Client: The site on my target, a thioredoxin domain-containing protein from Actinomycetota, mixes exposed hydrophobic side chains with backbone groups that need hydrogen-bond partners. How can a minibinder satisfy both?

Target: MAQSQTPEALAFKASTVDGAAFDAASLSGKPVVFWFWAPWCTVCRAESPDVAKVAAELKGKVTFIGIAGLGSVPDMQAFVFETGTGDFIHLADSDGSLWARFGVVAQPSFVFVTPSGQVQEFTGGLGADDLRTVATQLLVA

Starting binder: RNFRRYEFELYFEINGKEYSKPINFASIRDTFDASIAFRDDDGDWYEVIYRIKDGKLSDPYEVIKIR

Predicted complex (target, then binder):
């Protein structure tokens, strides 16, 4: 789909939890997994080893991006350090606009974006096997 | 592709007071945990954890105060 155009799902800019600028348009044409989490979220923390594992397995093939919400940036940074998920980028959704953009109302949630820019959202935790399967399907989409 | 749609009323208690919230979402799993952030009448925030087992809402729920 429109390779010279930024898909609506990726037409946003944000800051990482470390304060760096990030332009999601740079993800155009790539398979992307967005992982929505809150620093106080017990379910999110429990699944984080599986997310870290699959993100590492698919590094260079599928881009994983965390989208942290419903908490302070210091708490988001602590979560990333404590869970060992620092090998991929996490965006700070301090004003809630990214969660709202994707219609995310519960945590954890995943949003899968195909290279053509099509979007599928899933609420609830995914185990490593299911996450790997769905993320890998993006490679042939 | 094998997603399921979930639609139910989540009932829970915070400090002896009953609350409910409609839940509507899709997921590829039939057995998992998820949570919502909920603000009670006193303005305090809680994580309300609910469970899906074999495609249906399962007991018990958990309520944890957010710091």
């Amino acid at each position: 789909m429109a390779q010279s155009q930024t898909p609506e799902a990726l037409a946003f800019k944000a800051s990482t939890v470390d304060g760096a600028a990030f332009d999601a348009a740079s993800l155009s044409g790539k398979p992307v997994v967005f992982w929505f989490w809150a620093p106080w979220c017990t379910v999110c923390r429990a699944e984080s080893p599986d997310v870290a594992k699959v993100a590492a397995e698919l590094k260079g093939k599928v881009t994983f991006i965390g989208i942290a919400g419903l908490g302070s940036v210091p708490d988001m940074q602590a979560f990333v350090f404590e869970t060992g998920t620092g090998d991929f980028i996490h965006l700070a959704d301090s004003d809630g606009s990214l969660w709202a953009r994707f219609g995310v109302v519960a945590q954890p949630s995943f949003v899968f974006v195909t290279p053509s820019g099509q979007v599928q959202e899933f609420t609830g935790g995914l185990g490593a096997d299911d996450l790997r399967t769905v993320a890998t399907q993006l490679l042939v989409a | 592709r094998n997603f399921r749609r979930y639609e139910f009323e989540l009932y829970f208690e915070i400090n002896g007071k009953e609350y409910s919230k409609p839940i509507n979402f899709a997921s590829i799993r039939d057995t998992f945990d998820a949570s919502i952030a909920f603000r009670d009448d006193d303005g305090d925030w809680y994580e309300v954890i609910y469970r899906i087992k074999d495609g249906k809402l399962s007991d018990p729920y958990e309520v944890i105060k957010i710091r």

Consultant: Each mutant is compared with the reference, the best design so far. All structures and binding effects here are computational predictions, not measurements.

Client: What is the expected outcome of F3H, F25L and E47A together?

Consultant: Probably diminished binding. Originally, the binder's loop residue Phe3 touches target Phe122, and its strand residue Phe25 touches target Thr123. Binder Glu47, on strand 4, lies against target Trp40, Cys41 and Thr42, hydrogen bonding to the last. Alanine's side chain cannot form those bonds, though the mutant's placement is too uncertain to assign blame.

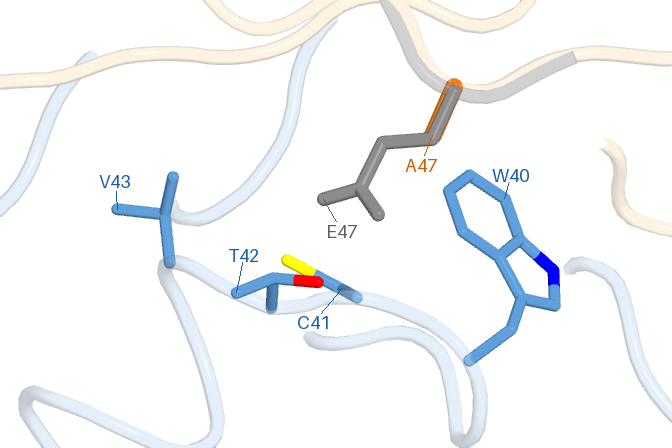
E47A overlaid on the reference pose near target Trp40 to Val43, with the old side chain gray, the new orange and target residues blue. Only one of the repeated predictions is pictured each time, with dashes for its possible hydrogen bonds; some don't hold up in repeat predictions, and the text doesn't count them.

Client: True or false: F25L, I28V and S35Q change binding very little.

Consultant: False; predicted binding deteriorates sharply, with no reliable pose. Valine shortens binder Ile28, a loop contact with target Phe122. Binder Ser35, on strand 3, hydrogen bonds to target Gln107 through both backbone and side chain, and glutamine may be too long for that arrangement.

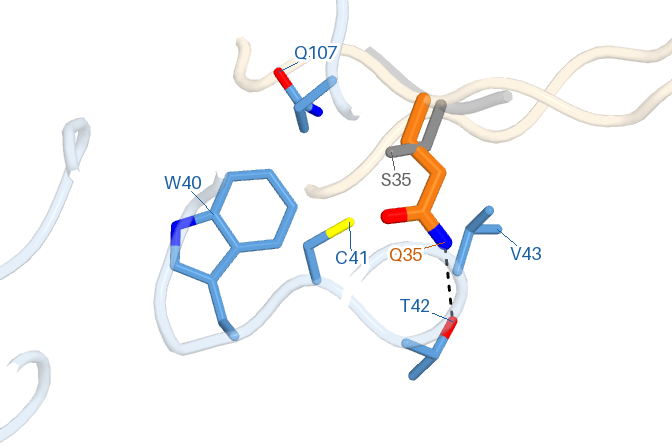
S35Q beside target Gln107 and Trp40 to Val43.

Client: Could F25L, I28F and S35G give a tighter hold?

Consultant: No, a looser hold is predicted, and the new contacts are unclear. Glycine removes binder Ser35's hydroxyl and makes the strand more flexible, which could mask any effect of the other mutations.

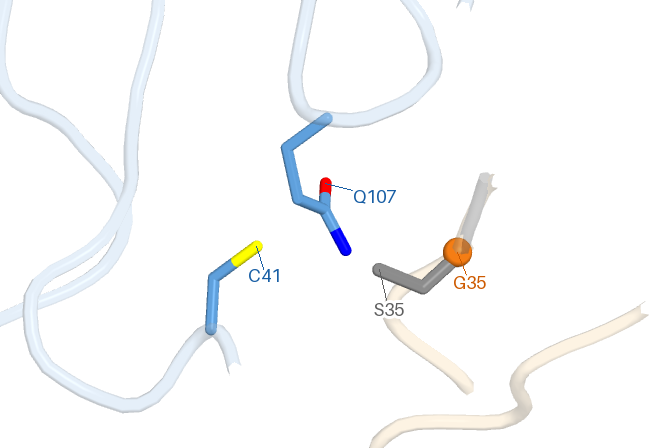
S35G near target Cys41 and Gln107.

Client: Will F3S, R29L and E47F let the binder engage more strongly?

Consultant: No, far less strongly in the prediction, without a dependable pose. The binder gives up Phe3's ring, Glu47's hydrogen-bonding group and the charge that pairs its loop residue Arg29 with target Asp130. Any of these might matter.

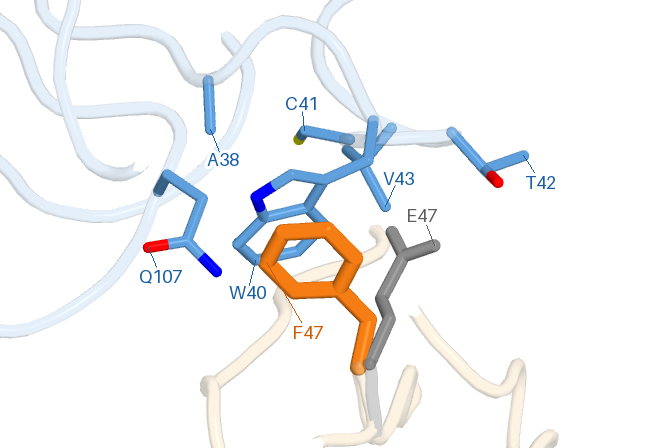
E47F overlaid on the reference pose near target Trp40, Cys41 and Thr42.

Client: Does the mutant with D33S, A34M and E47H hold on more tightly?

Consultant: Seemingly not; its modelled grip loosens greatly and its position is unresolved. On strand 3, binder Asp33 originally touches target Val43 and pairs backbones with target Gly125. Binder Ala34 only grazes the target, but methionine might crowd these paired backbones. Histidine may also be a poor substitute for binder Glu47's carboxylate.

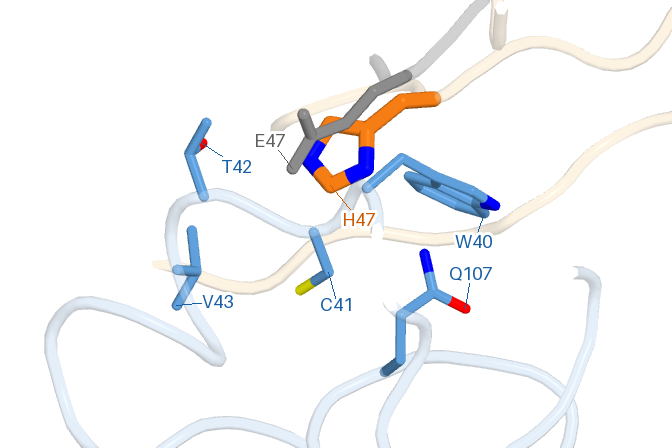
E47H near target Trp40, Cys41 and Thr42.

Client: Stronger or weaker with I28K, I36L and I64M?

Consultant: Weaker, as predicted, with no trustworthy placement. The binder's strand residues Ile36 and Ile64 make only glancing contacts in the reference. Lysine replaces binder Ile28 with a charge beside target Phe122, plausibly a poor match.

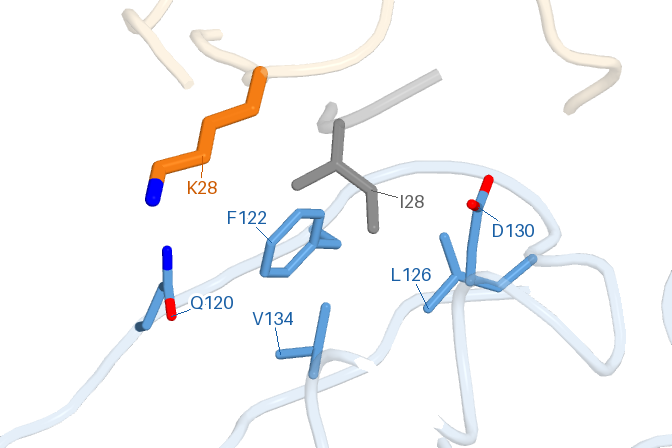
I28K near target Phe122, Leu126, Asp130 and Val134.

Client: What should I expect from A26T, I28F and F32Q?

Consultant: Probably much improved binding, so this becomes the reference. Binder Phe28 reaches beyond target Phe122 to Leu126, Asp130 and Val134, suggesting that its ring covers this largely hydrophobic patch better. On strand 2, binder Thr26 pairs backbones with target Thr123, which alanine only brushed. On strand 3, binder Gln32 trades phenylalanine's contact with target Gly124 for Phe122 and a hydrogen bond to Thr123's backbone. Credit stays with the group, especially since I28F fared worse in different company.

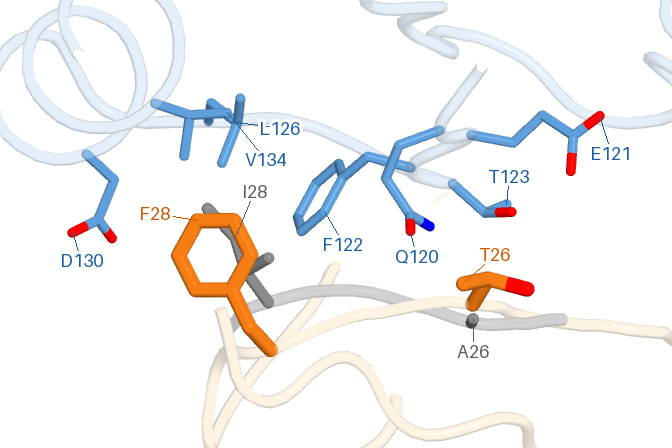
I28F and A26T near target Glu121, Phe122, Thr123 and Val134.

Client: True or false: F25V, E47P and I64V make little difference.

Consultant: False; computed binding deteriorates severely, leaving no clear pose. The valines shrink the binder's side chains facing target Thr123 and Thr42. Proline removes binder Glu47's carboxylate and may distort its strand.

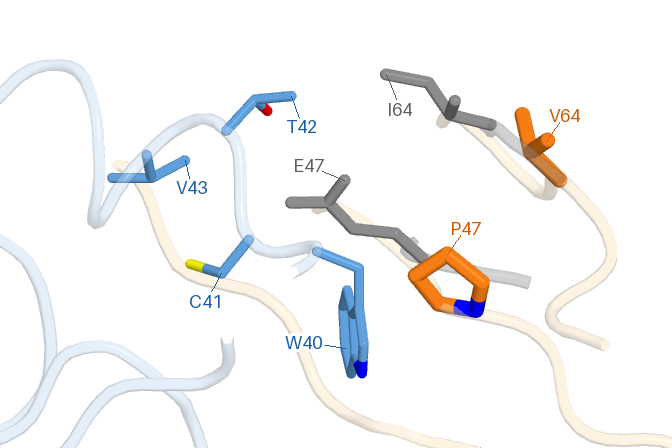
E47P and I64V near target Trp40 to Val43.

Client: Could R1K, F28Y and I36L tighten the hold?

Consultant: No, the predicted hold is looser. Binder Tyr28 keeps phenylalanine's partners, though its hydroxyl may be awkward to bury. Binder Leu36 loses isoleucine's contact with target Ala106, and the terminal Lys1 loses arginine's faint touch on target Val134 and Gln137. Binder Ser27 and Arg29 also leave target Phe122.

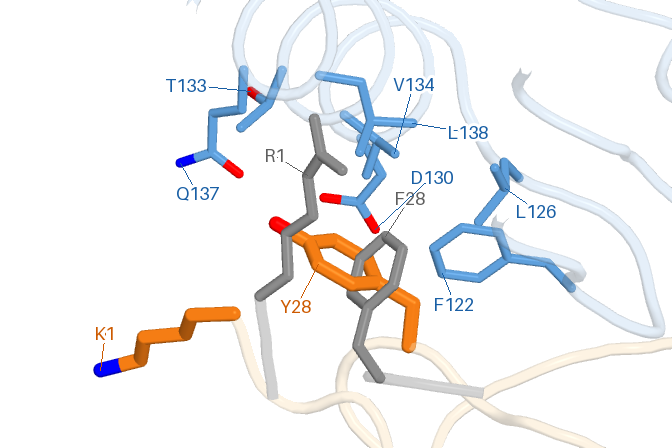
F28Y and R1K near target Phe122, Val134 and Gln137.

Client: Will R1Q, R29M and K65R make it engage more strongly?

Consultant: No, about as strongly by prediction, so the reference stays. Binder Met29 still touches target Phe122 and Leu126 but loses the salt bridge to Asp130, suggesting that bridge is dispensable. Binder Gln1 merely skims the target's helix, and neither residue at binder position 65 makes lasting contact.

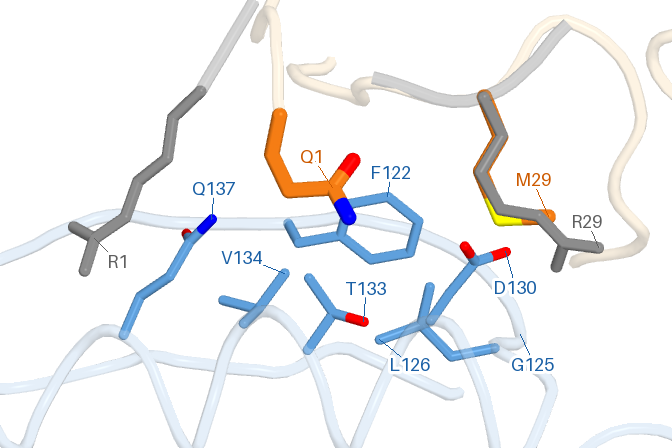
R29M and R1Q near target Leu126, Asp130 and Gln137.

Client: Does the F28W, I36L and I66M mutant hold on more tightly?

Consultant: Seemingly not; its predicted grip loosens drastically, and no pose is convincing. Tryptophan may outgrow binder Phe28's space, while methionine alters binder Ile66's contact from strand 5 with target Trp40. I36L again accompanies a decline, though never alone.

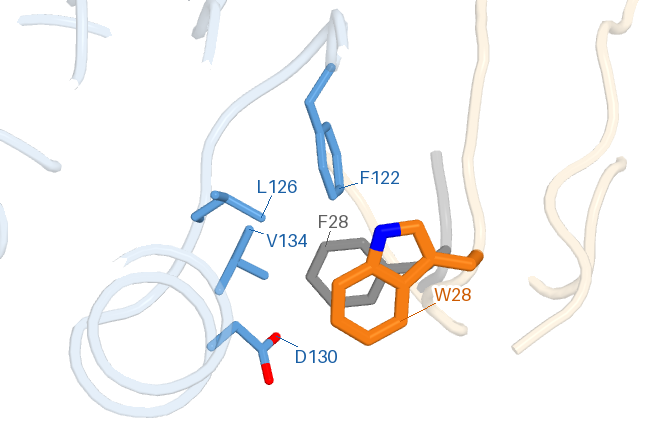
F28W near target Phe122, Leu126, Asp130 and Val134.

Client: Stronger or weaker with F3S, F25D and E47N?

Consultant: Much weaker in the model, with placement uncertain. The binder loses aromatic rings that touched target Gln120, Phe122 and Thr123. Asparagine can hydrogen bond, but may lack binder Glu47's reach to target Thr42.

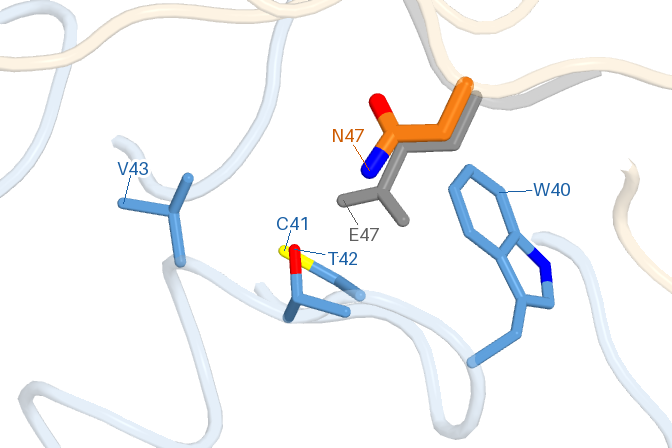
E47N overlaid on the reference pose near target Trp40 to Val43.

Client: What is the expected outcome of R1Q, F25I and I64R?

Consultant: Probably improved binding, making this the reference. Where isoleucine grazed target Thr42, binder Arg64 rests against it and hydrogen bonds to Trp40's backbone, a natural job for a long donor. Binder Gln1 now hydrogen bonds to target Gln137, although R1Q brought no gain in its earlier combination. Binder Ile25 largely withdraws from target Thr123, while binder Asn24 bonds to it. Binder Phe3 adds target Phe112 and Val134, as binder Phe28 leaves Leu126. No single mutation can claim the gain.

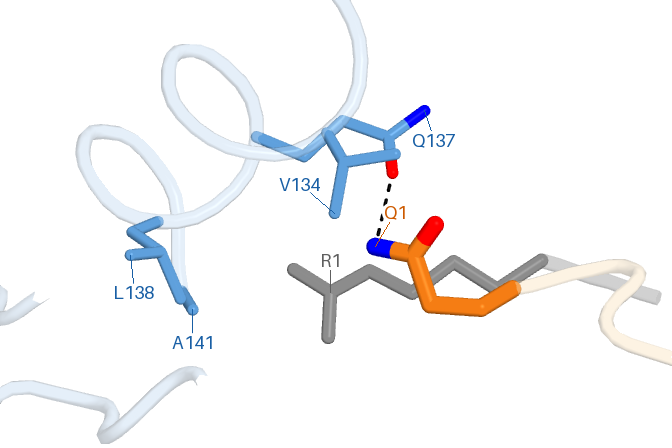
R1Q near target Val134, Gln137 and Leu138.

Client: True or false: A37V, I49V and R64K hardly change binding.

Consultant: False; binding is predicted to deteriorate. On strand 3, binder Val37 keeps alanine's contact with target Trp40 and adds Leu70, but on strand 4 the shortened Val49 nearly loses target Val43. Binder Lys64 bonds to target Thr42 instead of Trp40's backbone. The recent gains at binder Phe3 and Asn24 also vanish.

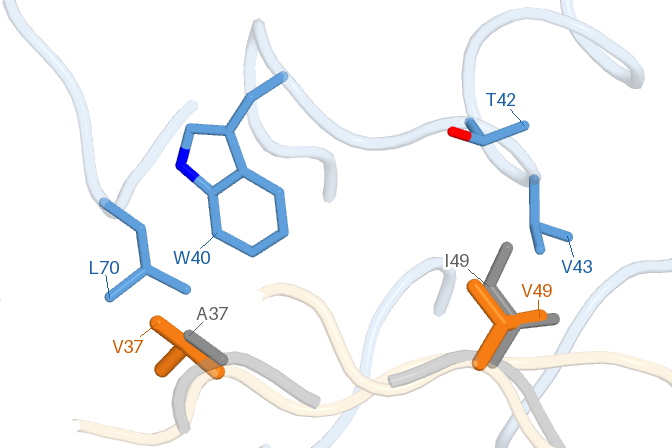
A37V and I49V near target Trp40, Val43 and Leu70.

Client: Could R29G, Q32F and I49V give a tighter hold?

Consultant: No, the computed hold stays similar, and the reference stands. Binder Gly29 gives up target Asp130, binder Phe32 shifts from target Phe122 to Gly124, and binder Val49 keeps target Val43. The same gains at binder Phe3 and Asn24 vanish here too, so their loss alone is unlikely to explain the previous decline.

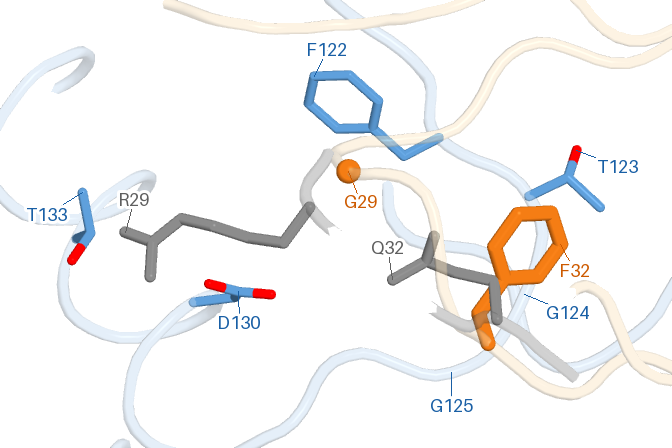
Q32F and R29G near target Phe122, Gly124 and Asp130.

Client: Will Q1H, A37V and E47N let it engage more strongly?

Consultant: No, far less strongly according to the prediction, which settles on no pose. Histidine replaces the binder's partner for target Gln137, and valine adds bulk beside target Trp40. Losing binder Glu47's bonds to target Thr42 is a recurring suspect.

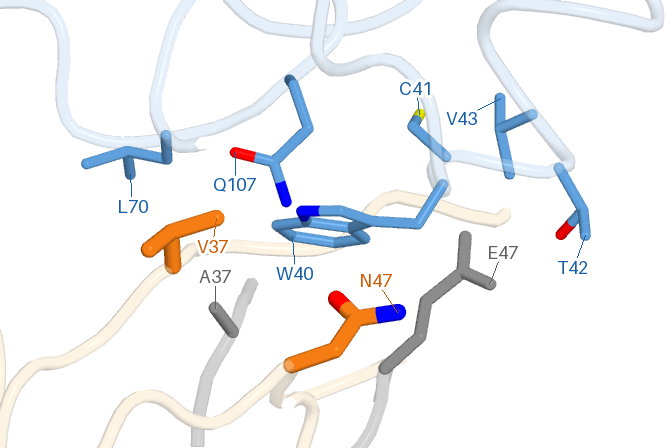
E47N and A37V near target Trp40, Thr42 and Leu70.

Client: Which design is best overall?

Consultant: The one carrying R1Q, F25I, A26T, I28F, F32Q and I64R. It is expected to bind far better than the start, and its interface is modelled with confidence.

Final binder: QNFRRYEFELYFEINGKEYSKPINITSFRDTQDASIAFRDDDGDWYEVIYRIKDGKLSDPYEVRKIR

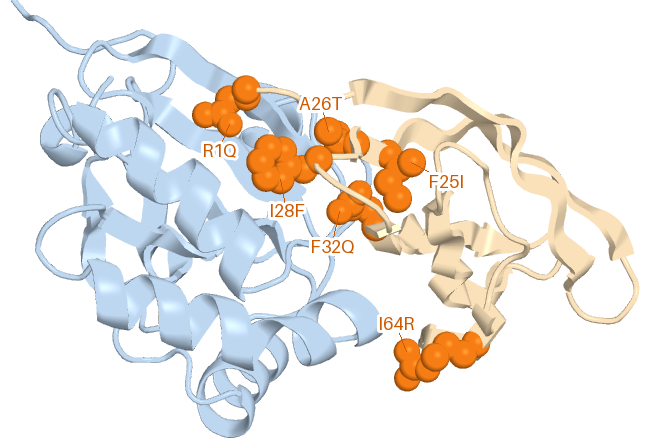
The final complex, with the target pale blue, the binder pale orange and side chains that differ from the start as orange spheres.

Client: So what does this target want?

Consultant: The predictions favor backbone pairing from binder positions 26, 33 and 35 to target Thr123, Gly125 and Gln107, with a small hydroxyl side chain at 35. Target Phe122 and Val134 suit phenylalanines at binder positions 3 and 28. Around target Trp40, Thr42 and Val43, the favored binder residues are Glu47 and Arg64 for hydrogen bonds, with Ala37, Ile49 and Ile66 for hydrophobic contact. Binder positions 29 and 32 appear more forgiving.

Avoid replacing binder Glu47, since every such mutant is predicted to bind worse. Be wary of changing binder Ser35, of leucine at 36, and of charge or rings larger than phenylalanine at 28. Because the mutations come in groups, each preference remains an inference.